Mutating a nanobody against a response regulator

The target, a response regulator or possibly one domain of it: MRLLIVDDEPLARHELRYLLEGFEQVEQVLEADDGASTLAIVQDEAIDGVFLDIHLTAESGLDVAKKINQLDQPPMIIFATAYDEYALKAFERNARDYIMKPFDQARVKQAVMKLHKALEQQTVSDSASEPATLQQKPTELPLESAAIPIYSDDRFQLVKPRDIMAIEVQQGSIILYLTNKVLTTQGTLKEWEEKLSNDPFLRVHRSYMIHIDHIKEIQPWFNNTYQVIMSDELKIPVSRTYLKTFKQVIGL

The starting binder, a nanobody (VHH): QVQLVEYGGGSVQAGGYLRLSCVASGSTISGYIMGWYRQAPGKERELVASIRVGGRTNYADSVKGRFTISRDNAKNTVYLQMNSLKPEDTAVYYCAATRGLMGMFEYWGQGTQVTVSS

Predicted starting complex, target first:
Amino acid sequence: MRLLIVDDEPLARHELRYLLEGFEQVEQVLEADDGASTLAIVQDEAIDGVFLDIHLTAESGLDVAKKINQLDQPPMIIFATAYDEYALKAFERNARDYIMKPFDQARVKQAVMKLHKALEQQTVSDSASEPATLQQKPTELPLESAAIPIYSDDRFQLVKPRDIMAIEVQQGSIILYLTNKVLTTQGTLKEWEEKLSNDPFLRVHRSYMIHIDHIKEIQPWFNNTYQVIMSDELKIPVSRTYLKTFKQVIGL
Amino acid sequence: QVQLVEYGGGSVQAGGYLRLSCVASGSTISGYIMGWYRQAPGKERELVASIRVGGRTNYADSVKGRFTISRDNAKNTVYLQMNSLKPEDTAVYYCAATRGLMGMFEYWGQGTQVTVSS
């Protein structure tokens, strides 16, 4: 899990970071100290959960949560508060949980376990920690990979790997972005990584794989990450978890 | 380059219903994330609902259980069914579309007025 701590007090952020980094389910912890930077990070990074202080300097954490929940795919929110009365308001803002200050390790553990369980129910399959290794091939491939039968729209369609620009996973569904159409089928990204292991595909996000030969443009993006623009103008974020491998493969 | 035109706005009494439609041209919407935004006078534009290519929907808390977004790719059209309307739902409603999988909308309609009188 990738987590964001939002608190304008550096000591509070440090204490919570220390506790969160003690859990193996936590891959990375990011920090923000205001609502504007929180929204930028949530939009730019693949954040799974936000630990959000209610009392921020410039605006209430409750107002920040409202803005986060208006995003297309909002992260789960856990409020951090010194006051019990905010627990009721946290449920009105679709918070997953709340934790009291001063932070208690057992309560923080419960909150992390709730996030992890909720994330697993959203995601049918997950690549644990490392991006898929891409085997590079010459730009000229004389031999075409065999077509893959895809059950979609009550029929089988044969799909050549070269015609797949990108693959998205959405709650147990696989979305294939083909050069001329979109197909939806069942499965996991792990299954597709295995099917396409001999083709020039690269995982760039927990939810996305791309075909390297369909990249039109790579744009710098927020927080020193990248956005990839495919040949048909599909735009796909490269998350920080996959950034190192992406740079190595692309030669950045 | 997709062009979006909203239909179905109008005036209705509180507790009433409206159905907005957004007809797209210039491109098929099957590969787009589609959304409805609204802007009340003097307020910032806010997301009301979105629907992804795979059909997953998301709603603002203020409209959950009352509004339903749907899409018909064959008609190149997105709908917003608005039930149990409240005066605070009064706004200009905008249809939006993107090819960006982070949900940052790139294409916008001109908007349609919805007025809910008490």

The site spans target residues around Q70 to Q73 and strands bearing E168, Y177, Y208 and L234 to P237. Numbering runs sequentially along each chain, without an antibody scheme. All structures and binding effects are computed, not measured, and may be mistaken.

Each step mutates the reference, meaning the best design so far, and is compared with it. Mutations are always in the binder.

Step 1. What does G100->D do to affinity for the target?

Prediction: It raises it greatly. In CDR3, glycine only grazes target K235. Aspartate rests against that lysine and hydrogen-bonds to target Q227. A short, negative side chain probably suits this spot beside an amide and a positive charge. The mutant becomes the reference.

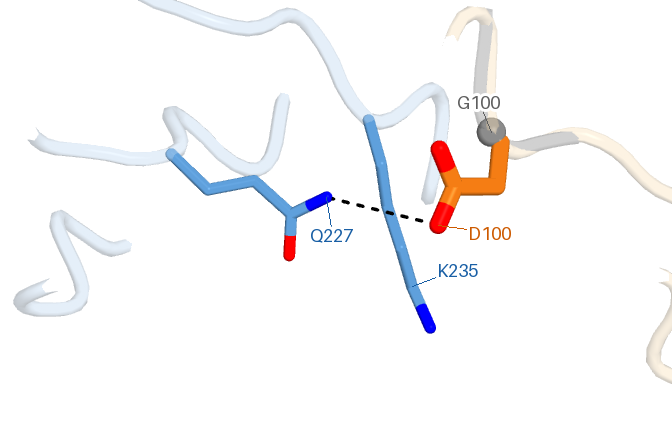
G100->D with target Q227 and K235; in close-ups the old side chain is gray, the new one orange and the target's residues blue. Only one of the repeated predictions is pictured each time, with dashes for its possible hydrogen bonds; some don't hold up in repeat predictions, and the text doesn't count them.

Step 2. Would G54->S/R56->E/D100->Q disrupt binding?

Prediction: Yes, binding is weakened. In CDR2, S54 adds a hydrogen bond to target Q170, and E56 bonds to both Q170 and Q171. In CDR3, however, Q100 loses the aspartate's bond to target Q227. The pose shifts, and binder R52 trades its bond to target Y208 for one to Q170. The losses may outweigh the gains, but no single mutation can be blamed. The reference stands.

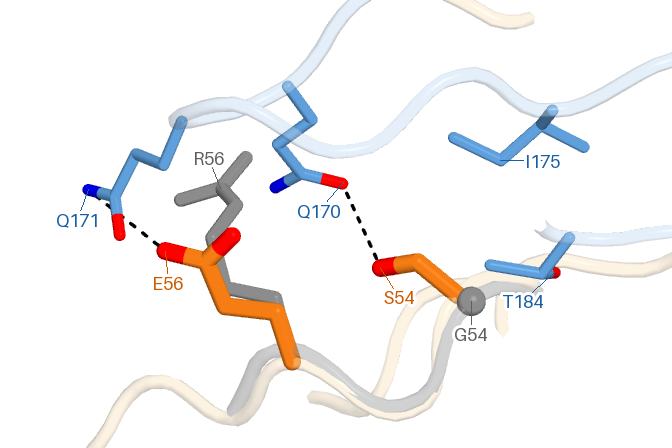
R56->E and G54->S with target Q170, Q171 and I175, the old binder laid onto the new pose.

Step 3. Suppose R99->Y were present. Would this be a poorer binder?

Prediction: Yes, a far poorer one. This CDR3 arginine forms a salt bridge with target D232. Tyrosine hydrogen-bonds to D232 and keeps the backbone bond to target K235, but cannot pair charges. The pose also shifts, separating binder D100 from target Q227. The position seems to need its positive charge, and R99 stays.

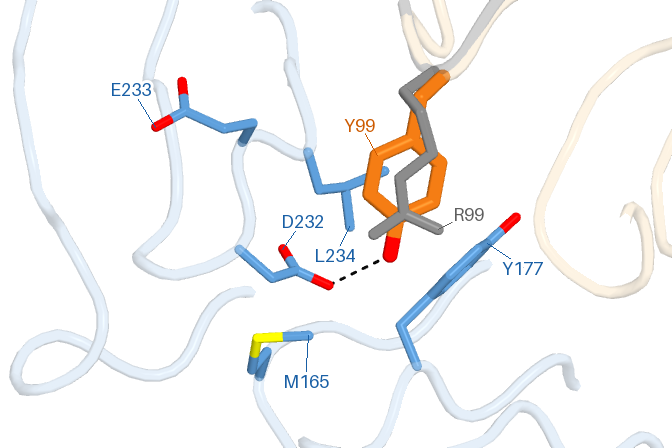
R99->Y with target D232, E233 and L234.

Step 4. How does R52->K affect affinity?

Prediction: It leaves it about the same. In CDR2, arginine makes a salt bridge with target E168 and a hydrogen bond to Y208, whereas lysine simply lies against Q170. The pose moves, and binder L101 also loses its backbone bond to Y208. The contacts do not explain why these losses cost so little. The reference is unchanged.

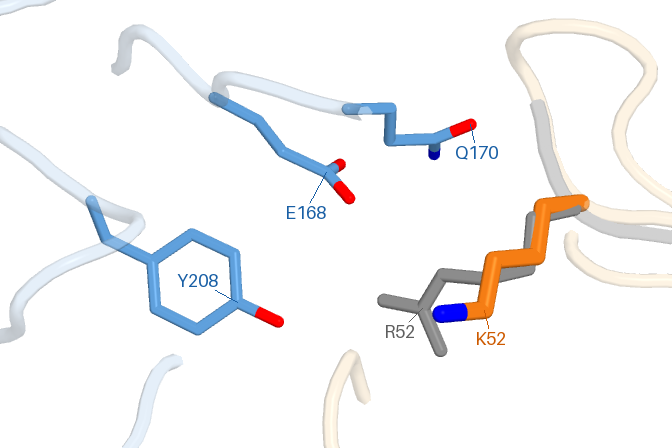
R52->K with target E168, Q170 and Y208.

Step 5. Would M102->G disrupt binding?

Prediction: No, it enhances binding. The CDR3 methionine lies against target W221 and P237, while glycine only brushes Q43 and P237. Less contact does not itself explain a gain; perhaps glycine lets the loop settle more comfortably. This design becomes the reference.

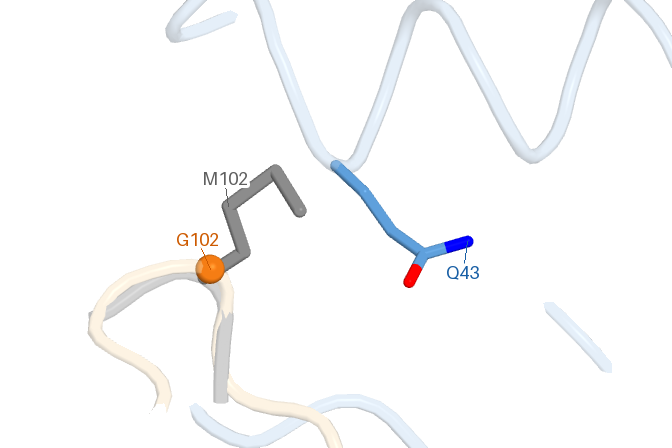
M102->G with target Q43, the old binder laid onto the new pose.

Step 6. With R52->K/N58->F/G102->R, would this be a poorer binder?

Prediction: Yes, a poorer one. K52 gives up the salt bridges to target D72 and E168. F58, also in CDR2, loses asparagine's hydrogen bond to the D72 backbone and finds no lasting contact. R102 reaches target W221 and P237 and bonds to Q227, while binder D100 loses its own bond there. R52->K alone was roughly neutral earlier, which casts suspicion on the other mutations without separating them. None is kept.

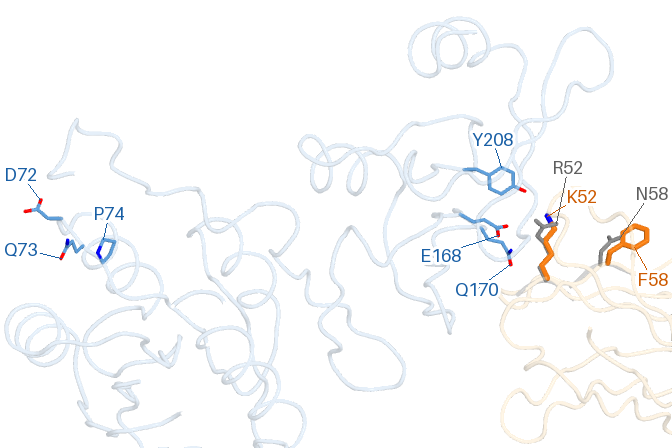
R52->K and N58->F with target D72, Q73, E168, Q170 and Y208.

Step 7. What does L101->G do to affinity?

Prediction: It reduces it sharply. This CDR3 leucine nestles against target Y177, Y208 and L234, and its backbone bonds to Y208 and K235. Glycine retains only the backbone bond to K235. Leaving that aromatic and aliphatic patch uncovered is the likely cost, so L101 stays.

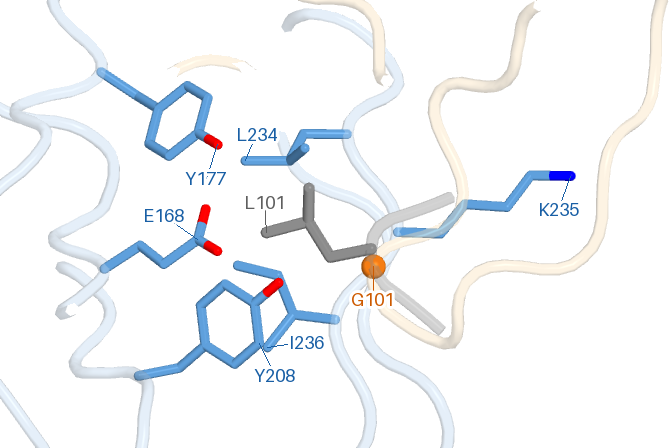
L101->G with target Y177, Y208, L234 and K235.

Step 8. Would S30->E/G55->S/R56->L disrupt binding?

Prediction: No, it improves binding. In CDR1, E30 rests on target V182, which serine hardly reached. In CDR2, S55 skims target Q170 much as glycine did, and L56 keeps arginine's contact with Q73 and Q171 but leaves Q170. Binder framework residue Y37 gains contact with target Q70. Closer packing may help, though the credit cannot be divided. All three mutations enter the reference.

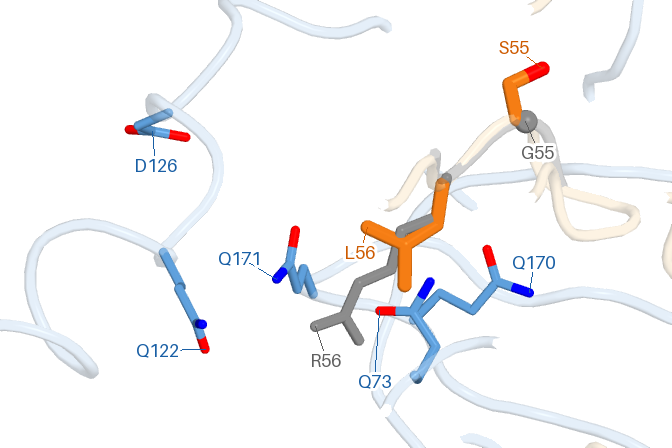
R56->L and G55->S with target Q73, Q170 and Q171.

Step 9. Suppose E106->P were present. Would this be a poorer binder?

Prediction: Yes, a poorer one. The CDR3 glutamate forms a salt bridge with target K235, and proline makes no stable contact. Binder I33 and Y37 also part from target D72 and Q70, respectively. Both the missing charge and a stiffer backbone could contribute. E106 stays.

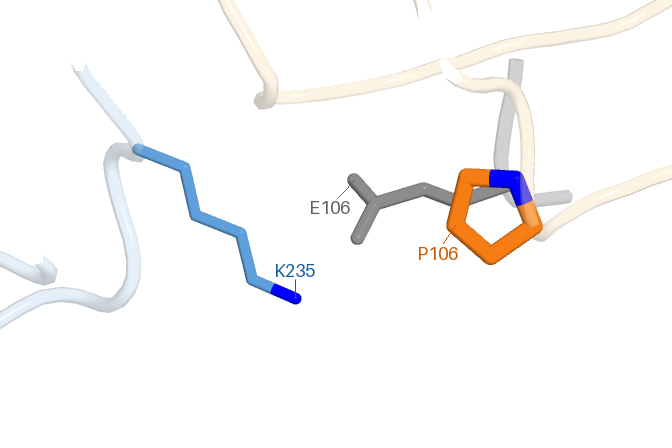
E106->P with target K235.

Step 10. How does S50->V/R52->H/G54->A affect affinity?

Prediction: It reduces it. All three lie in CDR2. V50 lacks the hydroxyl with which serine bonds to the backbone of target D72. H52 hydrogen-bonds to target E168 but loses arginine's salt bridges and its bond to Y208. A54 gains packing against target I175. The pose shifts, and binder E30, I33 and Y37 lose contacts. A looser hold around D72 is a plausible cause, shared among the mutations in unknown measure. The reference stands.

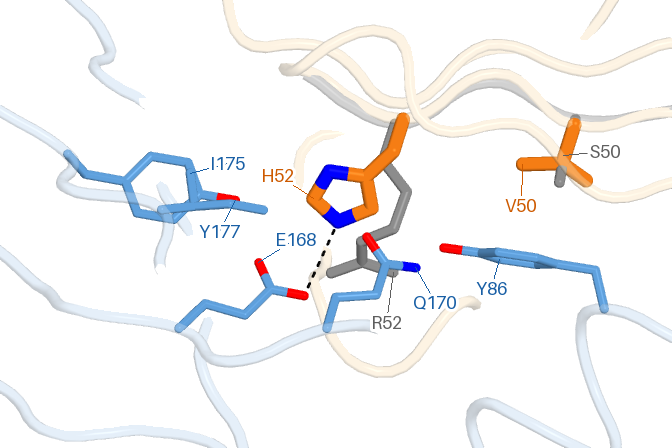
R52->H and S50->V with target E168, Q170, I175 and Y177, the old binder laid onto the new pose.

Step 11. Would G102->M disrupt binding?

Prediction: Yes, it weakens binding. The restored methionine again meets target W221 and P237, and binder M104 also reaches W221. Meanwhile binder I33 and Y37 lose touch with target D72 and Q70. Bulk here may favor one side of the interface at the other's expense. The result agrees with step 5, and G102 stays.

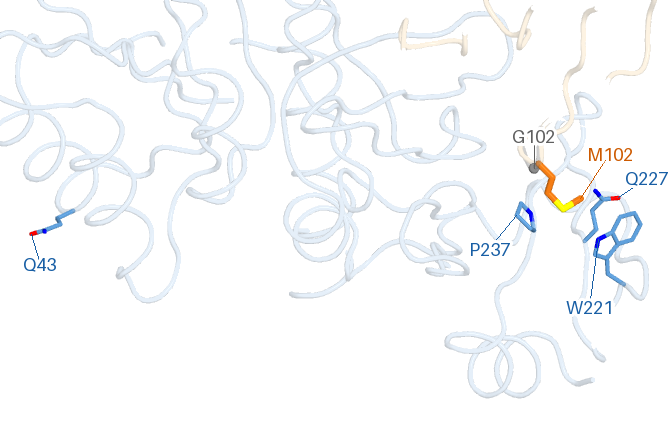
G102->M with target Q43, W221 and P237.

Step 12. With S55->T, would this be a poorer binder?

Prediction: No, about as good as before. Either side chain at this CDR2 position only skims target Q170, so the added methyl group probably has little to act on. The reference keeps serine.

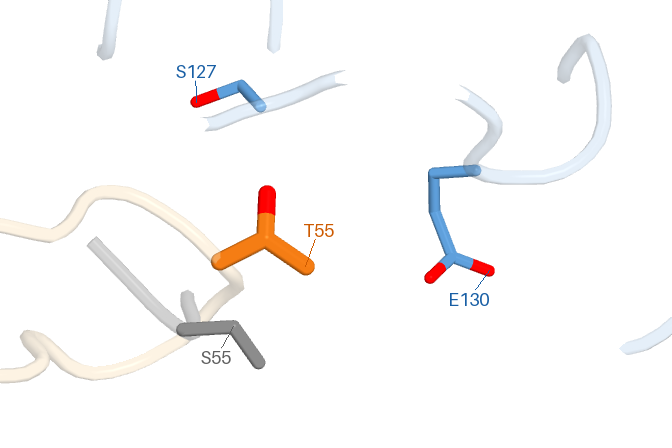
S55->T with target S127 and E130.

Step 13. What does I33->H do to affinity?

Prediction: It lowers it. The CDR1 isoleucine sits against target D72, whereas histidine makes only glancing contact with E168 and Y177. Binder framework residue L47 loses D72 as well. A branched nonpolar side chain seems to fit here better than a polar ring, and I33 stays.

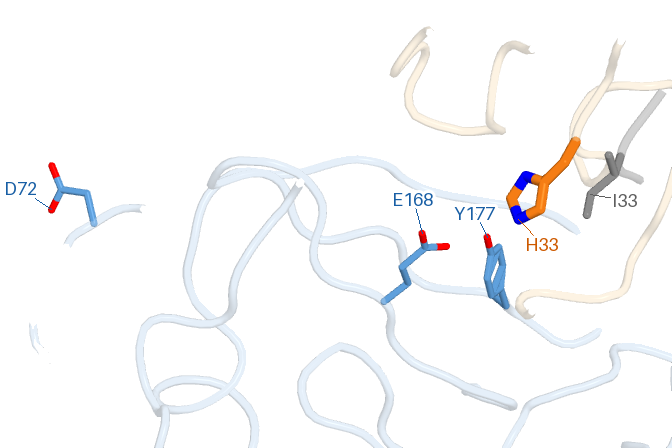
I33->H with target D72, E168 and Y177.

Step 14. Would D100->P disrupt binding?

Prediction: Yes, severely. No reliable pose emerges, so the new contacts are unknown. Proline cannot reproduce aspartate's hydrogen bond to target Q227, and it may distort CDR3 between R99 and L101. D100 stays.

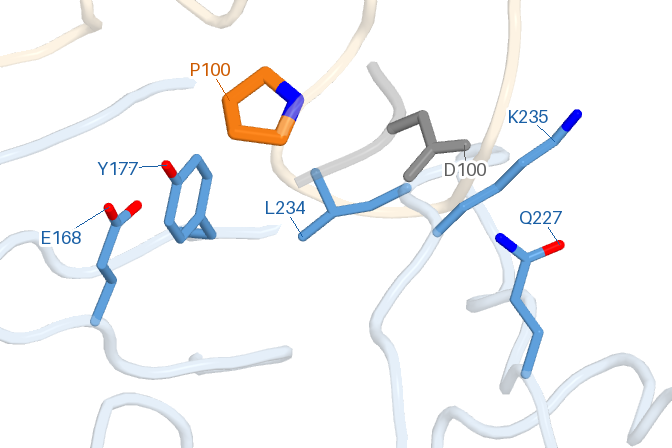
D100->P with target Q227, L234 and K235, the variant laid onto the earlier design's pose.

The best design is the one from step 8, carrying S30->E/G55->S/R56->L/G100->D/M102->G. It is predicted to bind far better than the start, with a confidently modelled interface.

Its sequence: QVQLVEYGGGSVQAGGYLRLSCVASGSTIEGYIMGWYRQAPGKERELVASIRVGSLTNYADSVKGRFTISRDNAKNTVYLQMNSLKPEDTAVYYCAATRDLGGMFEYWGQGTQVTVSS

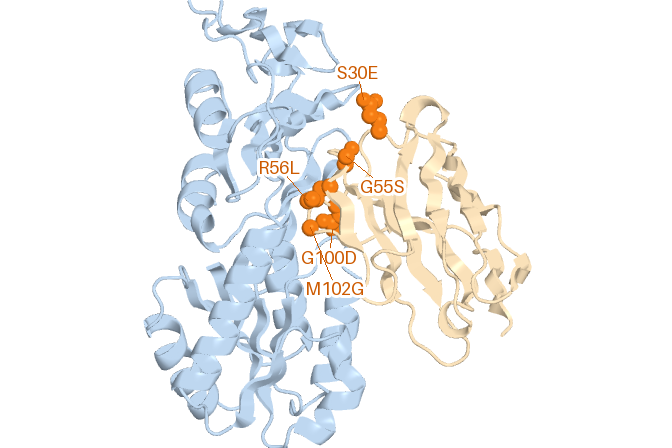
The whole final complex, with the target pale blue, the binder pale orange and side chains that differ from the start as orange spheres.

The predictions favor a binder anchored by CDR3, whose backbone hydrogen-bonds to that of target K235. They favor positive arginine at binder position 99 for target D232, aspartate at 100 for Q227, hydrophobic leucine at 101 for Y177, Y208 and L234, and negative glutamate at 106 for K235. At 102, glycine is preferred to methionine.

Around target Q70 and D72, the favored design packs with binder I33, Y37 and L47 and hydrogen-bonds through Y37, S50 and N58, though of these only I33 was changed alone. Binder 52 tolerates lysine as well as arginine, and 55 takes serine or threonine. The predictions argue against proline at 100 or 106, tyrosine at 99, histidine at 33, long side chains at 102, and stripping away the side chain at 101.